# Nanobody mutations against a bS18 acetyltransferase

The nanobody covered several strands and their neighbouring loops on [ribosomal protein bS18]-alanine N-acetyltransferase from a Mollicutes bacterium, a surface mixing charged and hydrophobic side chains. All structures and binding effects were computed, not measured.

Target: MIREVNSDDIIAIQELIKELDSNVQIDINNDPFTHYYLFYEDSEIKGFISYAIIYERCELNYILVKSKYRHQGIASKLIEHMIKYCYNSNCVNITLEVNENNNRAITLYRKYGFKEIAIRKNYYGTEHGILMERVLNRE

Starting nanobody: QVQLQESGGGLVQPGGSLRLSCAASGSFFFARRYGWYRQPPGKQREWVATIADDGYQYYADSVKGRFAISRDNAKNTVYLQMNDLKPEDTAVYYCNAQNFQLNSWGQGTQVTVSS

Modelled complex:
Amino acid sequence: MIREVNSDDIIAIQELIKELDSNVQIDINNDPFTHYYLFYEDSEIKGFISYAIIYERCELNYILVKSKYRHQGIASKLIEHMIKYCYNSNCVNITLEVNENNNRAITLYRKYGFKEIAIRKNYYGTEHGILMERVLNRE
Amino acid sequence: QVQLQESGGGLVQPGGSLRLSCAASGSFFFARRYGWYRQPPGKQREWVATIADDGYQYYADSVKGRFAISRDNAKNTVYLQMNDLKPEDTAVYYCNAQNFQLNSWGQGTQVTVSS
Repeated sequence: MIREVNSDDIIAIQELIKELDSNVQIDINNDPFTHYYLFYEDSEIKGFISYAIIYERCELNYILVKSKYRHQGIASKLIEHMIKYCYNSNCVNITLEVNENNNRAITLYRKYGFKEIAIRKNYYGTEHGILMERVLNRE
Repeated sequence: QVQLQESGGGLVQPGGSLRLSCAASGSFFFARRYGWYRQPPGKQREWVATIADDGYQYYADSVKGRFAISRDNAKNTVYLQMNDLKPEDTAVYYCNAQNFQLNSWGQGTQVTVSS
């Protein structure tokens, strides 16, 4: 089940985020653009997605899945949820930055129609960021 | 890591103007968005304005037509031009930089609008 984050979830999500960057704090509530959703199953938070919608444009911030639950389609379900939300919010695109060496994430994003549009030199220190975009067509 | 430093706050009479600056420094960092937020006395922090990396500008309804956000990429600096200031604009103003995975805040600069 995917549901919106509320104040009771903050501690658990901050613990999950520490797997990526121990200095990151969730500073929500006063940002009108950022949405936070979690994947909840068996009374446990197994994954989390954060994305910002700035009028018609979406920026993906994070997709995190607990290491013991990876390879079970949770990241795919979180991406599918975001794409559906963006369509319902009249977004025209979704963009993201990904480390050039994160082949697993890049493969996942390509599966969902994201295409490489730029390289951001040293975005991750000595490693490059790849800017990817999915255009949302409403045919 | 990105470090943000605000400046340009102060005391101003109603109808006056101030220009806030936010200097960005630190490691290599490309902000997708810069924003200005403010915290009025005794109230929650609220959004004021945002400038995206493609130059699009967004404003809260309460400041539209009076405030203008801009950026100078050569100086890594974001500005907030505040015109026709009102007592309700009294607040600590914070600069924010958003980079997909990173969200950085400055220390704040006080703006006081009073006669």

Numbering is sequential along each chain, not an antibody scheme. Each candidate was compared with its parent, the best design up to then. Mutations were always in the binder.

## Y56R and N99Y

Tyr56 in CDR2 lay against target Arg57, while Asn99 in CDR3 grazed target Tyr123. In this variant, predicted recognition improved, making it the parent. Arg56 formed a salt bridge with target Glu56, despite nearby Arg57. Tyr99 hydrogen-bonded to target Glu97 and Arg120 and packed against Glu97 and Tyr123. Either mutation could explain the gain.

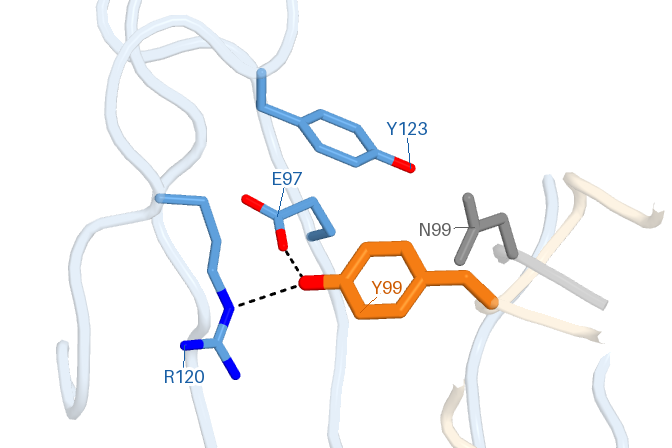
N99Y, old side chain gray and new orange, with target Glu97, Arg120 and Tyr123 in blue. These views use one predicted model apiece and draw its polar contacts as dashes; the text follows the consensus of the predictions, so the two can differ.

## Y58L and Q101N

Tyr58 in CDR2 covered target Phe33, Ile54 and Tyr55; Gln101 in CDR3 met target Asn61 and Tyr62. In summary, the pair was a predicted improvement and was carried forward. Both positions kept their partners, and Asn101 hydrogen-bonded to the target's Asn61 backbone. Binder Gln57 gained a backbone hydrogen bond to target Tyr55, suggesting that smaller side chains allowed closer seating.

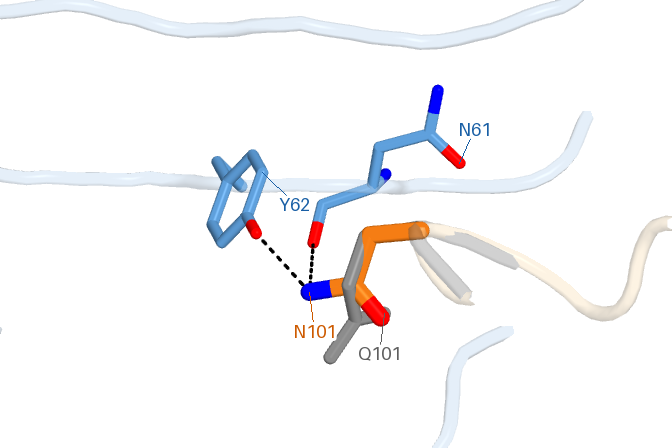
Q101N with target Asn61 and Tyr62.

## R56N and F100G

Arg56 paired with target Glu56, and Phe100 in CDR3 rested on target Glu59, Thr95, Leu96, Glu97 and Leu131. The call was weaker predicted binding. Asn56 lost the salt bridge, and Gly100 offered only a backbone hydrogen bond to target Tyr123. Lost charge and lost packing may both have mattered.

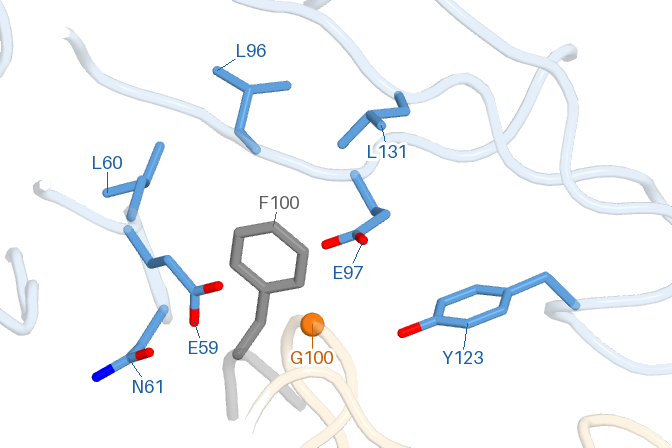
F100G with target Glu59, Leu60, Asn61, Leu96, Glu97, Tyr123 and Leu131.

## R56K and F100L

This candidate replaced Arg56, the partner of target Glu56, and the Phe100 ring on the target's strands. Modelled recognition was far poorer than the parent's. Lys56 kept the salt bridge, but the binder shifted and Leu100 moved to target Tyr123 and Tyr124, pointing to lost strand packing as a possible cause.

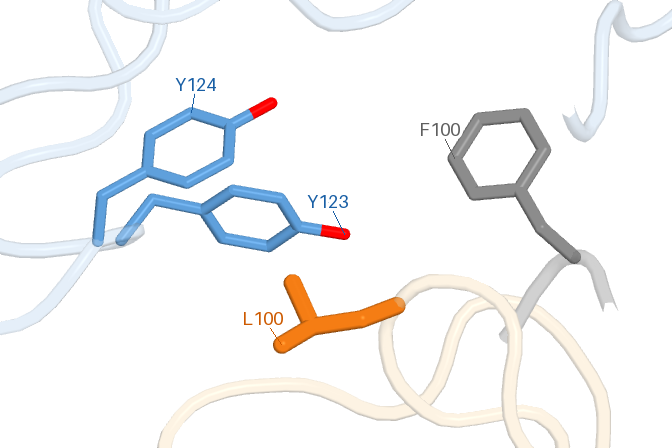
F100L with target Tyr123 and Tyr124, the parent overlaid on the new pose.

## Y99W and F100L

Tyr99 hydrogen-bonded to target Glu97 and Arg120, beside Phe100 on the strands. The prediction amounted to a neutral change, and the parent stayed. In a shifted pose, Trp99 hydrogen-bonded to target Tyr123, Leu100 met Tyr123 and Tyr124, and binder Arg32 bonded to target Leu60 and Asn61. These contacts perhaps offset the missing phenylalanine.

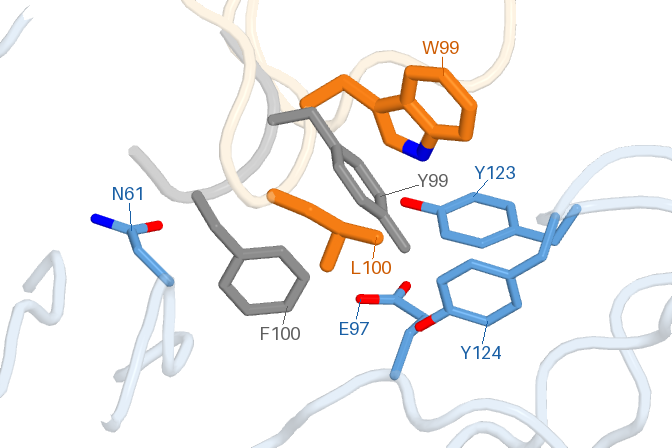
Y99W and F100L with target Asn61, Glu97, Tyr123 and Tyr124, the parent overlaid on the new pose.

## N101S and L102F

Asn101 bonded to the target's Asn61 backbone, and Leu102 leaned on target Tyr123. Predicted binding was flat, so neither mutation was kept. Ser101 retained only target Tyr62, while Phe102 still met Tyr123. Either the lost bond mattered little or the larger ring compensated.

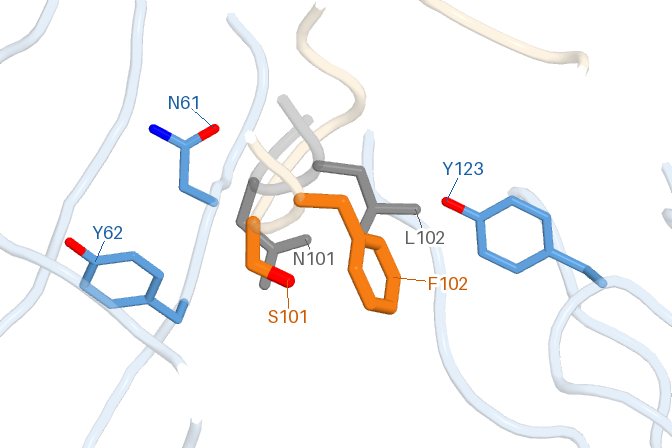
N101S and L102F with target Asn61, Tyr62 and Tyr123.

## L58W and Y99V

Leu58 sat against target Phe33, Ile54 and Tyr55; Tyr99 reached target Glu97 and Arg120. In this variant, computed recognition was far poorer. Trp58 lost target Phe33, and Val99 made only a backbone bond to target Tyr123. Tryptophan may have been too bulky, and valine too short.

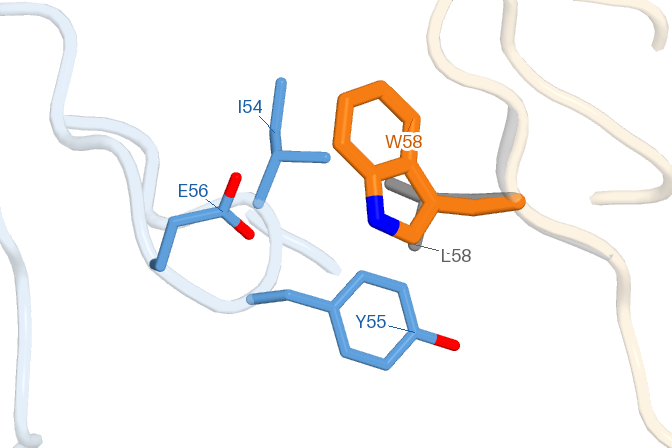
L58W with target Ile54, Tyr55 and Glu56, the parent overlaid on the new pose.

## R33Q and L58T

Arg33 in CDR1 formed a salt bridge with target Glu59 and, like Leu58, touched target Phe33 and Ile54. Overall, this was a large predicted setback. No reliable pose emerged, so contacts could not explain it, although the mutations removed both charge and hydrophobic surface.

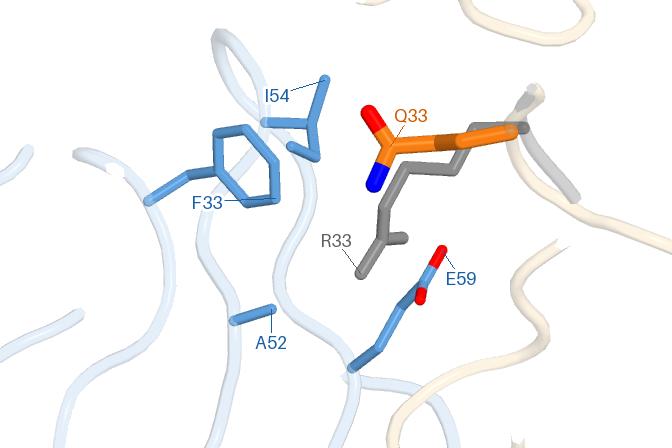
R33Q with target Phe33, Ala52, Ile54 and Glu59, the variant overlaid on the parent's pose.

## L58V and Y99R

Leu58 covered the hydrophobic patch around target Ile54, and Tyr99 bonded to target Glu97 and Arg120. The call was essentially unchanged predicted binding, and the parent stayed. The pose shifted, with Val58 keeping target Phe33 and Ile54 and Arg99 bonding to the target's Tyr123 backbone. Binder Asp53 and Arg56 lost their salt bridges, but one between binder Arg32 and target Glu97 possibly compensated.

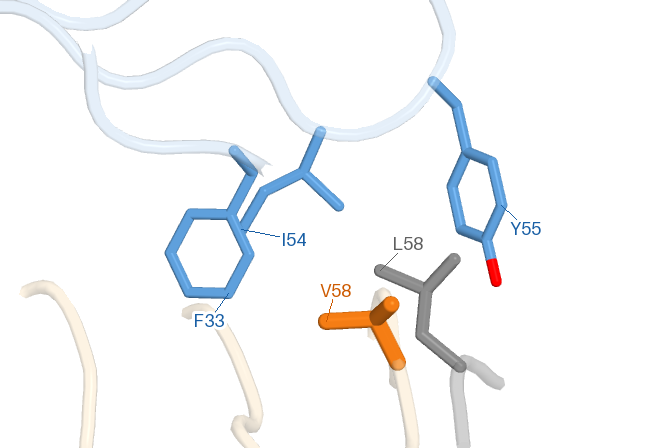
L58V with target Phe33, Ile54 and Tyr55.

## A52T and L102R

Ala52 in CDR2 brushed target Ile54 and Arg57, while Leu102 rested on target Tyr123. Predicted recognition improved, and this candidate became the parent. Thr52 remained peripheral, whereas Arg102 kept the packing and hydrogen-bonded to both backbone and side chain of Tyr123. Those bonds offered a plausible explanation, though neither mutation was tested alone.

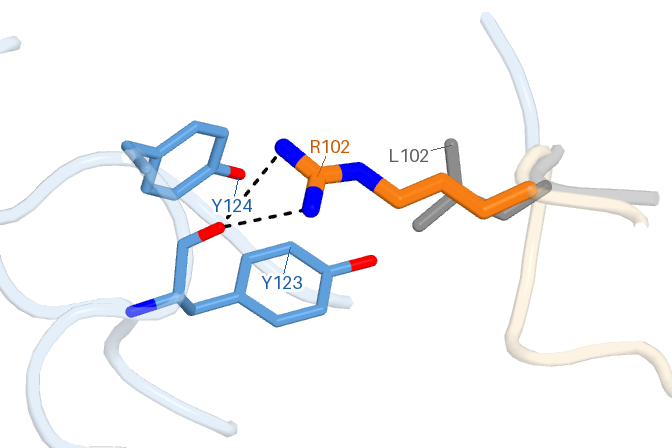
L102R with target Tyr123 and Tyr124.

## R56S and L58H

Arg56 and Leu58 together spanned target Phe33, Ile54, Tyr55 and Glu56. In summary, the pair was a large predicted setback. Ser56 had no stable contact, and His58 kept only target Phe33. A short side chain and a polar ring probably covered this patch poorly.

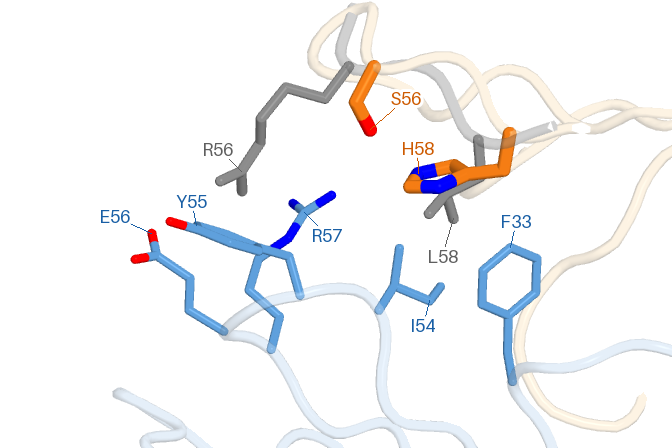
R56S and L58H with target Phe33, Ile54, Tyr55, Glu56 and Arg57.

## R56G and F100L

Arg56 engaged target Tyr55 and Glu56, and Phe100 lay across the strands. Here predicted binding was sharply down. Gly56 only skimmed target Tyr55, while Leu100 stayed on the strands but missed target Thr95 and Leu131. Both losses likely contributed.

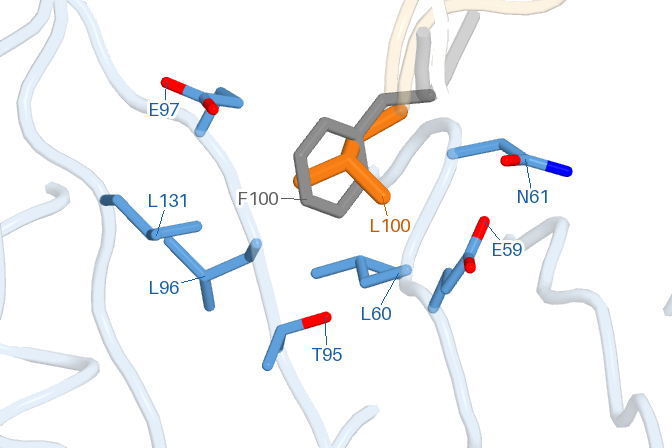
F100L with target Glu59, Leu60, Asn61, Thr95, Leu96, Glu97 and Leu131.

## R56W and N101F

Arg56 paired with target Glu56, and Asn101 with the target's Asn61 backbone. In this variant, modelled recognition was far poorer. Trp56 lay against target Ile54, Tyr55 and Arg57, Phe101 made only glancing contacts, and binder Arg102 lost its hydrogen bonds. Aromatic bulk apparently could not replace the polar pairings.

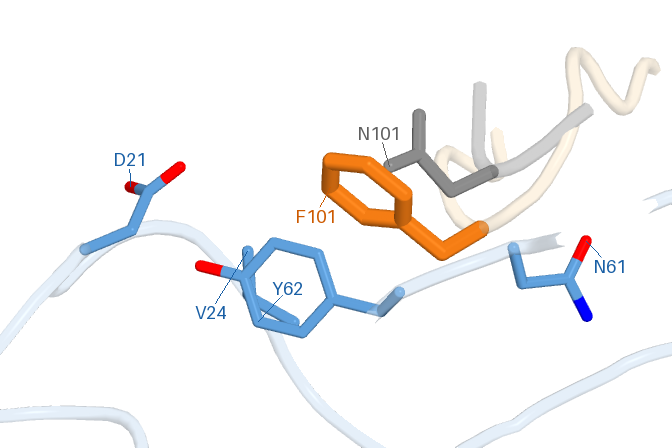
N101F with target Asp21, Val24, Asn61 and Tyr62.

## F29H and Y99F

Phe29 in CDR1 and Tyr99 both touched target Tyr123, and Tyr99 also bonded to target Glu97. The result was a predicted setback. The binder shifted, His29 made a backbone bond to target Arg120, and Phe99 scarcely reached target Asn61 and Tyr123. The missing hydroxyl or altered packing could have been responsible.

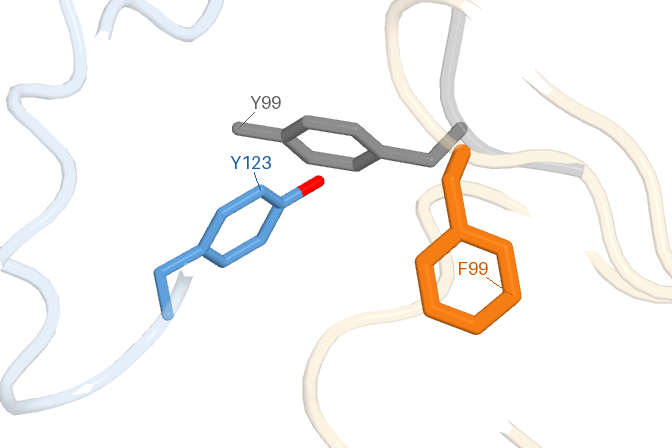
Y99F with target Tyr123, the parent overlaid on the new pose.

## R33N and N101L

Arg33 contacted target Phe33, Ile54 and Glu59; Asn101 bonded to target Asn61. The call was lower predicted binding. Asn33 made just a hydrogen bond to target Glu59, and Leu101 touched target Asn61 and Tyr62 without bonding. Losing arginine's charge and reach plausibly contributed.

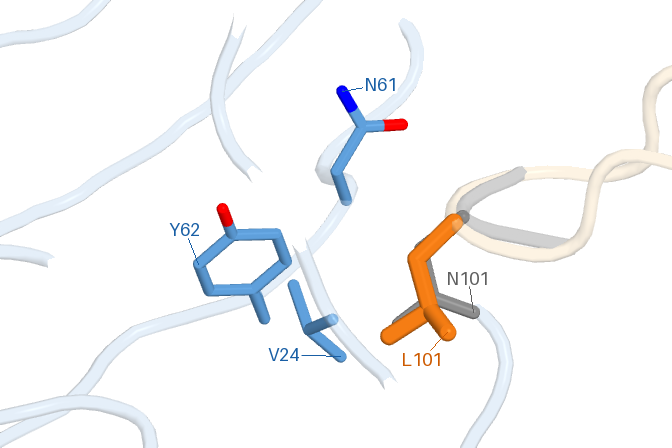
N101L with target Val24, Asn61 and Tyr62.

## F100Y and N101R

Phe100 stretched across the strands to target Leu131, and Asn101 fitted against target Asn61 and Tyr62. Computed recognition was poorer than the parent's. Tyr100 hydrogen-bonded to target Thr95 but lost Leu131, while Arg101 kept the bond to target Asn61. Binder Tyr99 and Arg102 each lost a hydrogen bond, suggesting that added bulk disturbed CDR3.

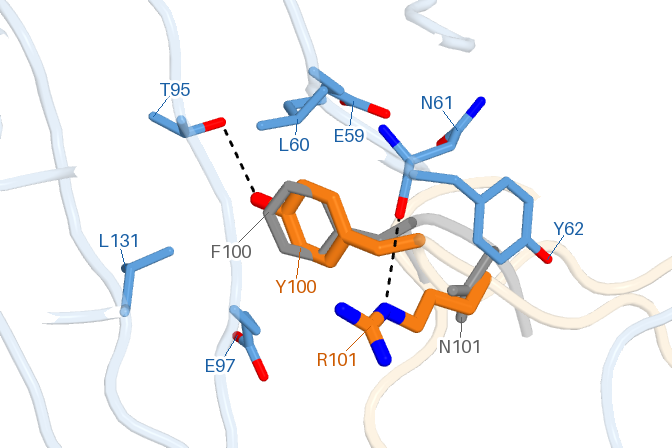
F100Y and N101R with target Glu59, Leu60, Asn61, Tyr62, Thr95, Glu97 and Leu131.

## D54Q and Y99F

Asp54 in CDR2 formed a salt bridge with target Arg57, and Tyr99 bonded to target Glu97. Overall, this was a predicted setback. Gln54 hardly met Arg57, which also lost its bridge to binder Asp53, and Phe99 kept only target Tyr123. Removing the charge, the hydroxyl or both probably explained the decline.

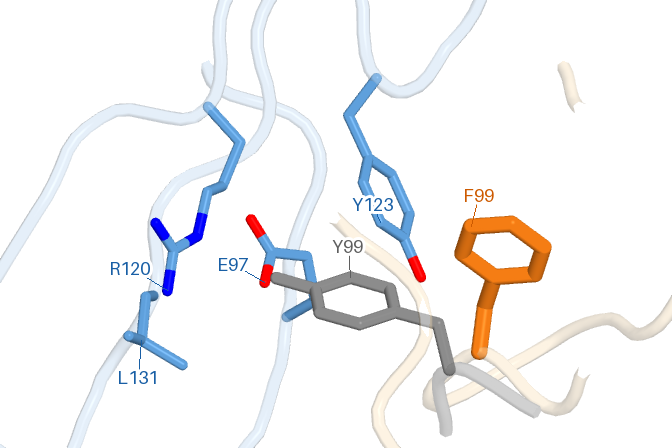
Y99F with target Glu97, Arg120, Tyr123 and Leu131.

## T52A and N101D

Thr52 grazed target Ile54 and Arg57, and Asn101 bonded to the target's Asn61 backbone. Predicted binding was down. Ala52 had no lasting contact, and Asp101 met only target Val24. Aspartate's side chain cannot donate a hydrogen bond, which may have cost it the Asn61 contact.

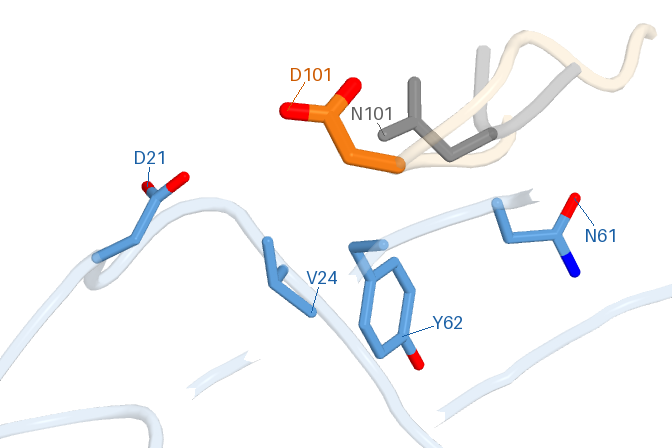
N101D with target Asp21, Val24, Asn61 and Tyr62.

## The design with A52T, Y56R, Y58L, N99Y, Q101N and L102R

The best design carried these six mutations and was predicted to bind far better than the start, with a confidently modelled interface.

Final nanobody: QVQLQESGGGLVQPGGSLRLSCAASGSFFFARRYGWYRQPPGKQREWVATITDDGRQLYADSVKGRFAISRDNAKNTVYLQMNDLKPEDTAVYYCNAQYFNRNSWGQGTQVTVSS

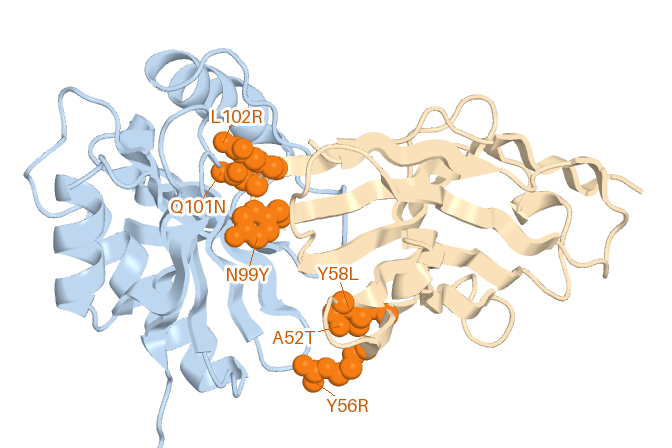
The final complex, target pale blue and binder pale orange, with mutated side chains as orange spheres.

## What the predictions favored

Mutations came in pairs, so individual preferences remained inferences. In CDR3, the predictions favored Phe100 on the strands, Tyr99 bonding to target Glu97, a small neutral polar residue such as Asn101 beside target Asn61, and Arg102 against target Tyr123. In CDR1 and CDR2, they favored aliphatic Leu58 on target Phe33, Ile54 and Tyr55, surrounded by complementary charges: binder Arg33 for target Glu59, binder Arg56 for target Glu56, and binder Asp53 and Asp54 for target Arg57.

The predictions argued against neutralizing binder positions 33, 54 or 56, placing tryptophan or polar residues at 58, and placing bulky or acidic residues at 101. Replacing Tyr99 or Phe100 at best broke even, and only when a shifted pose supplied other contacts.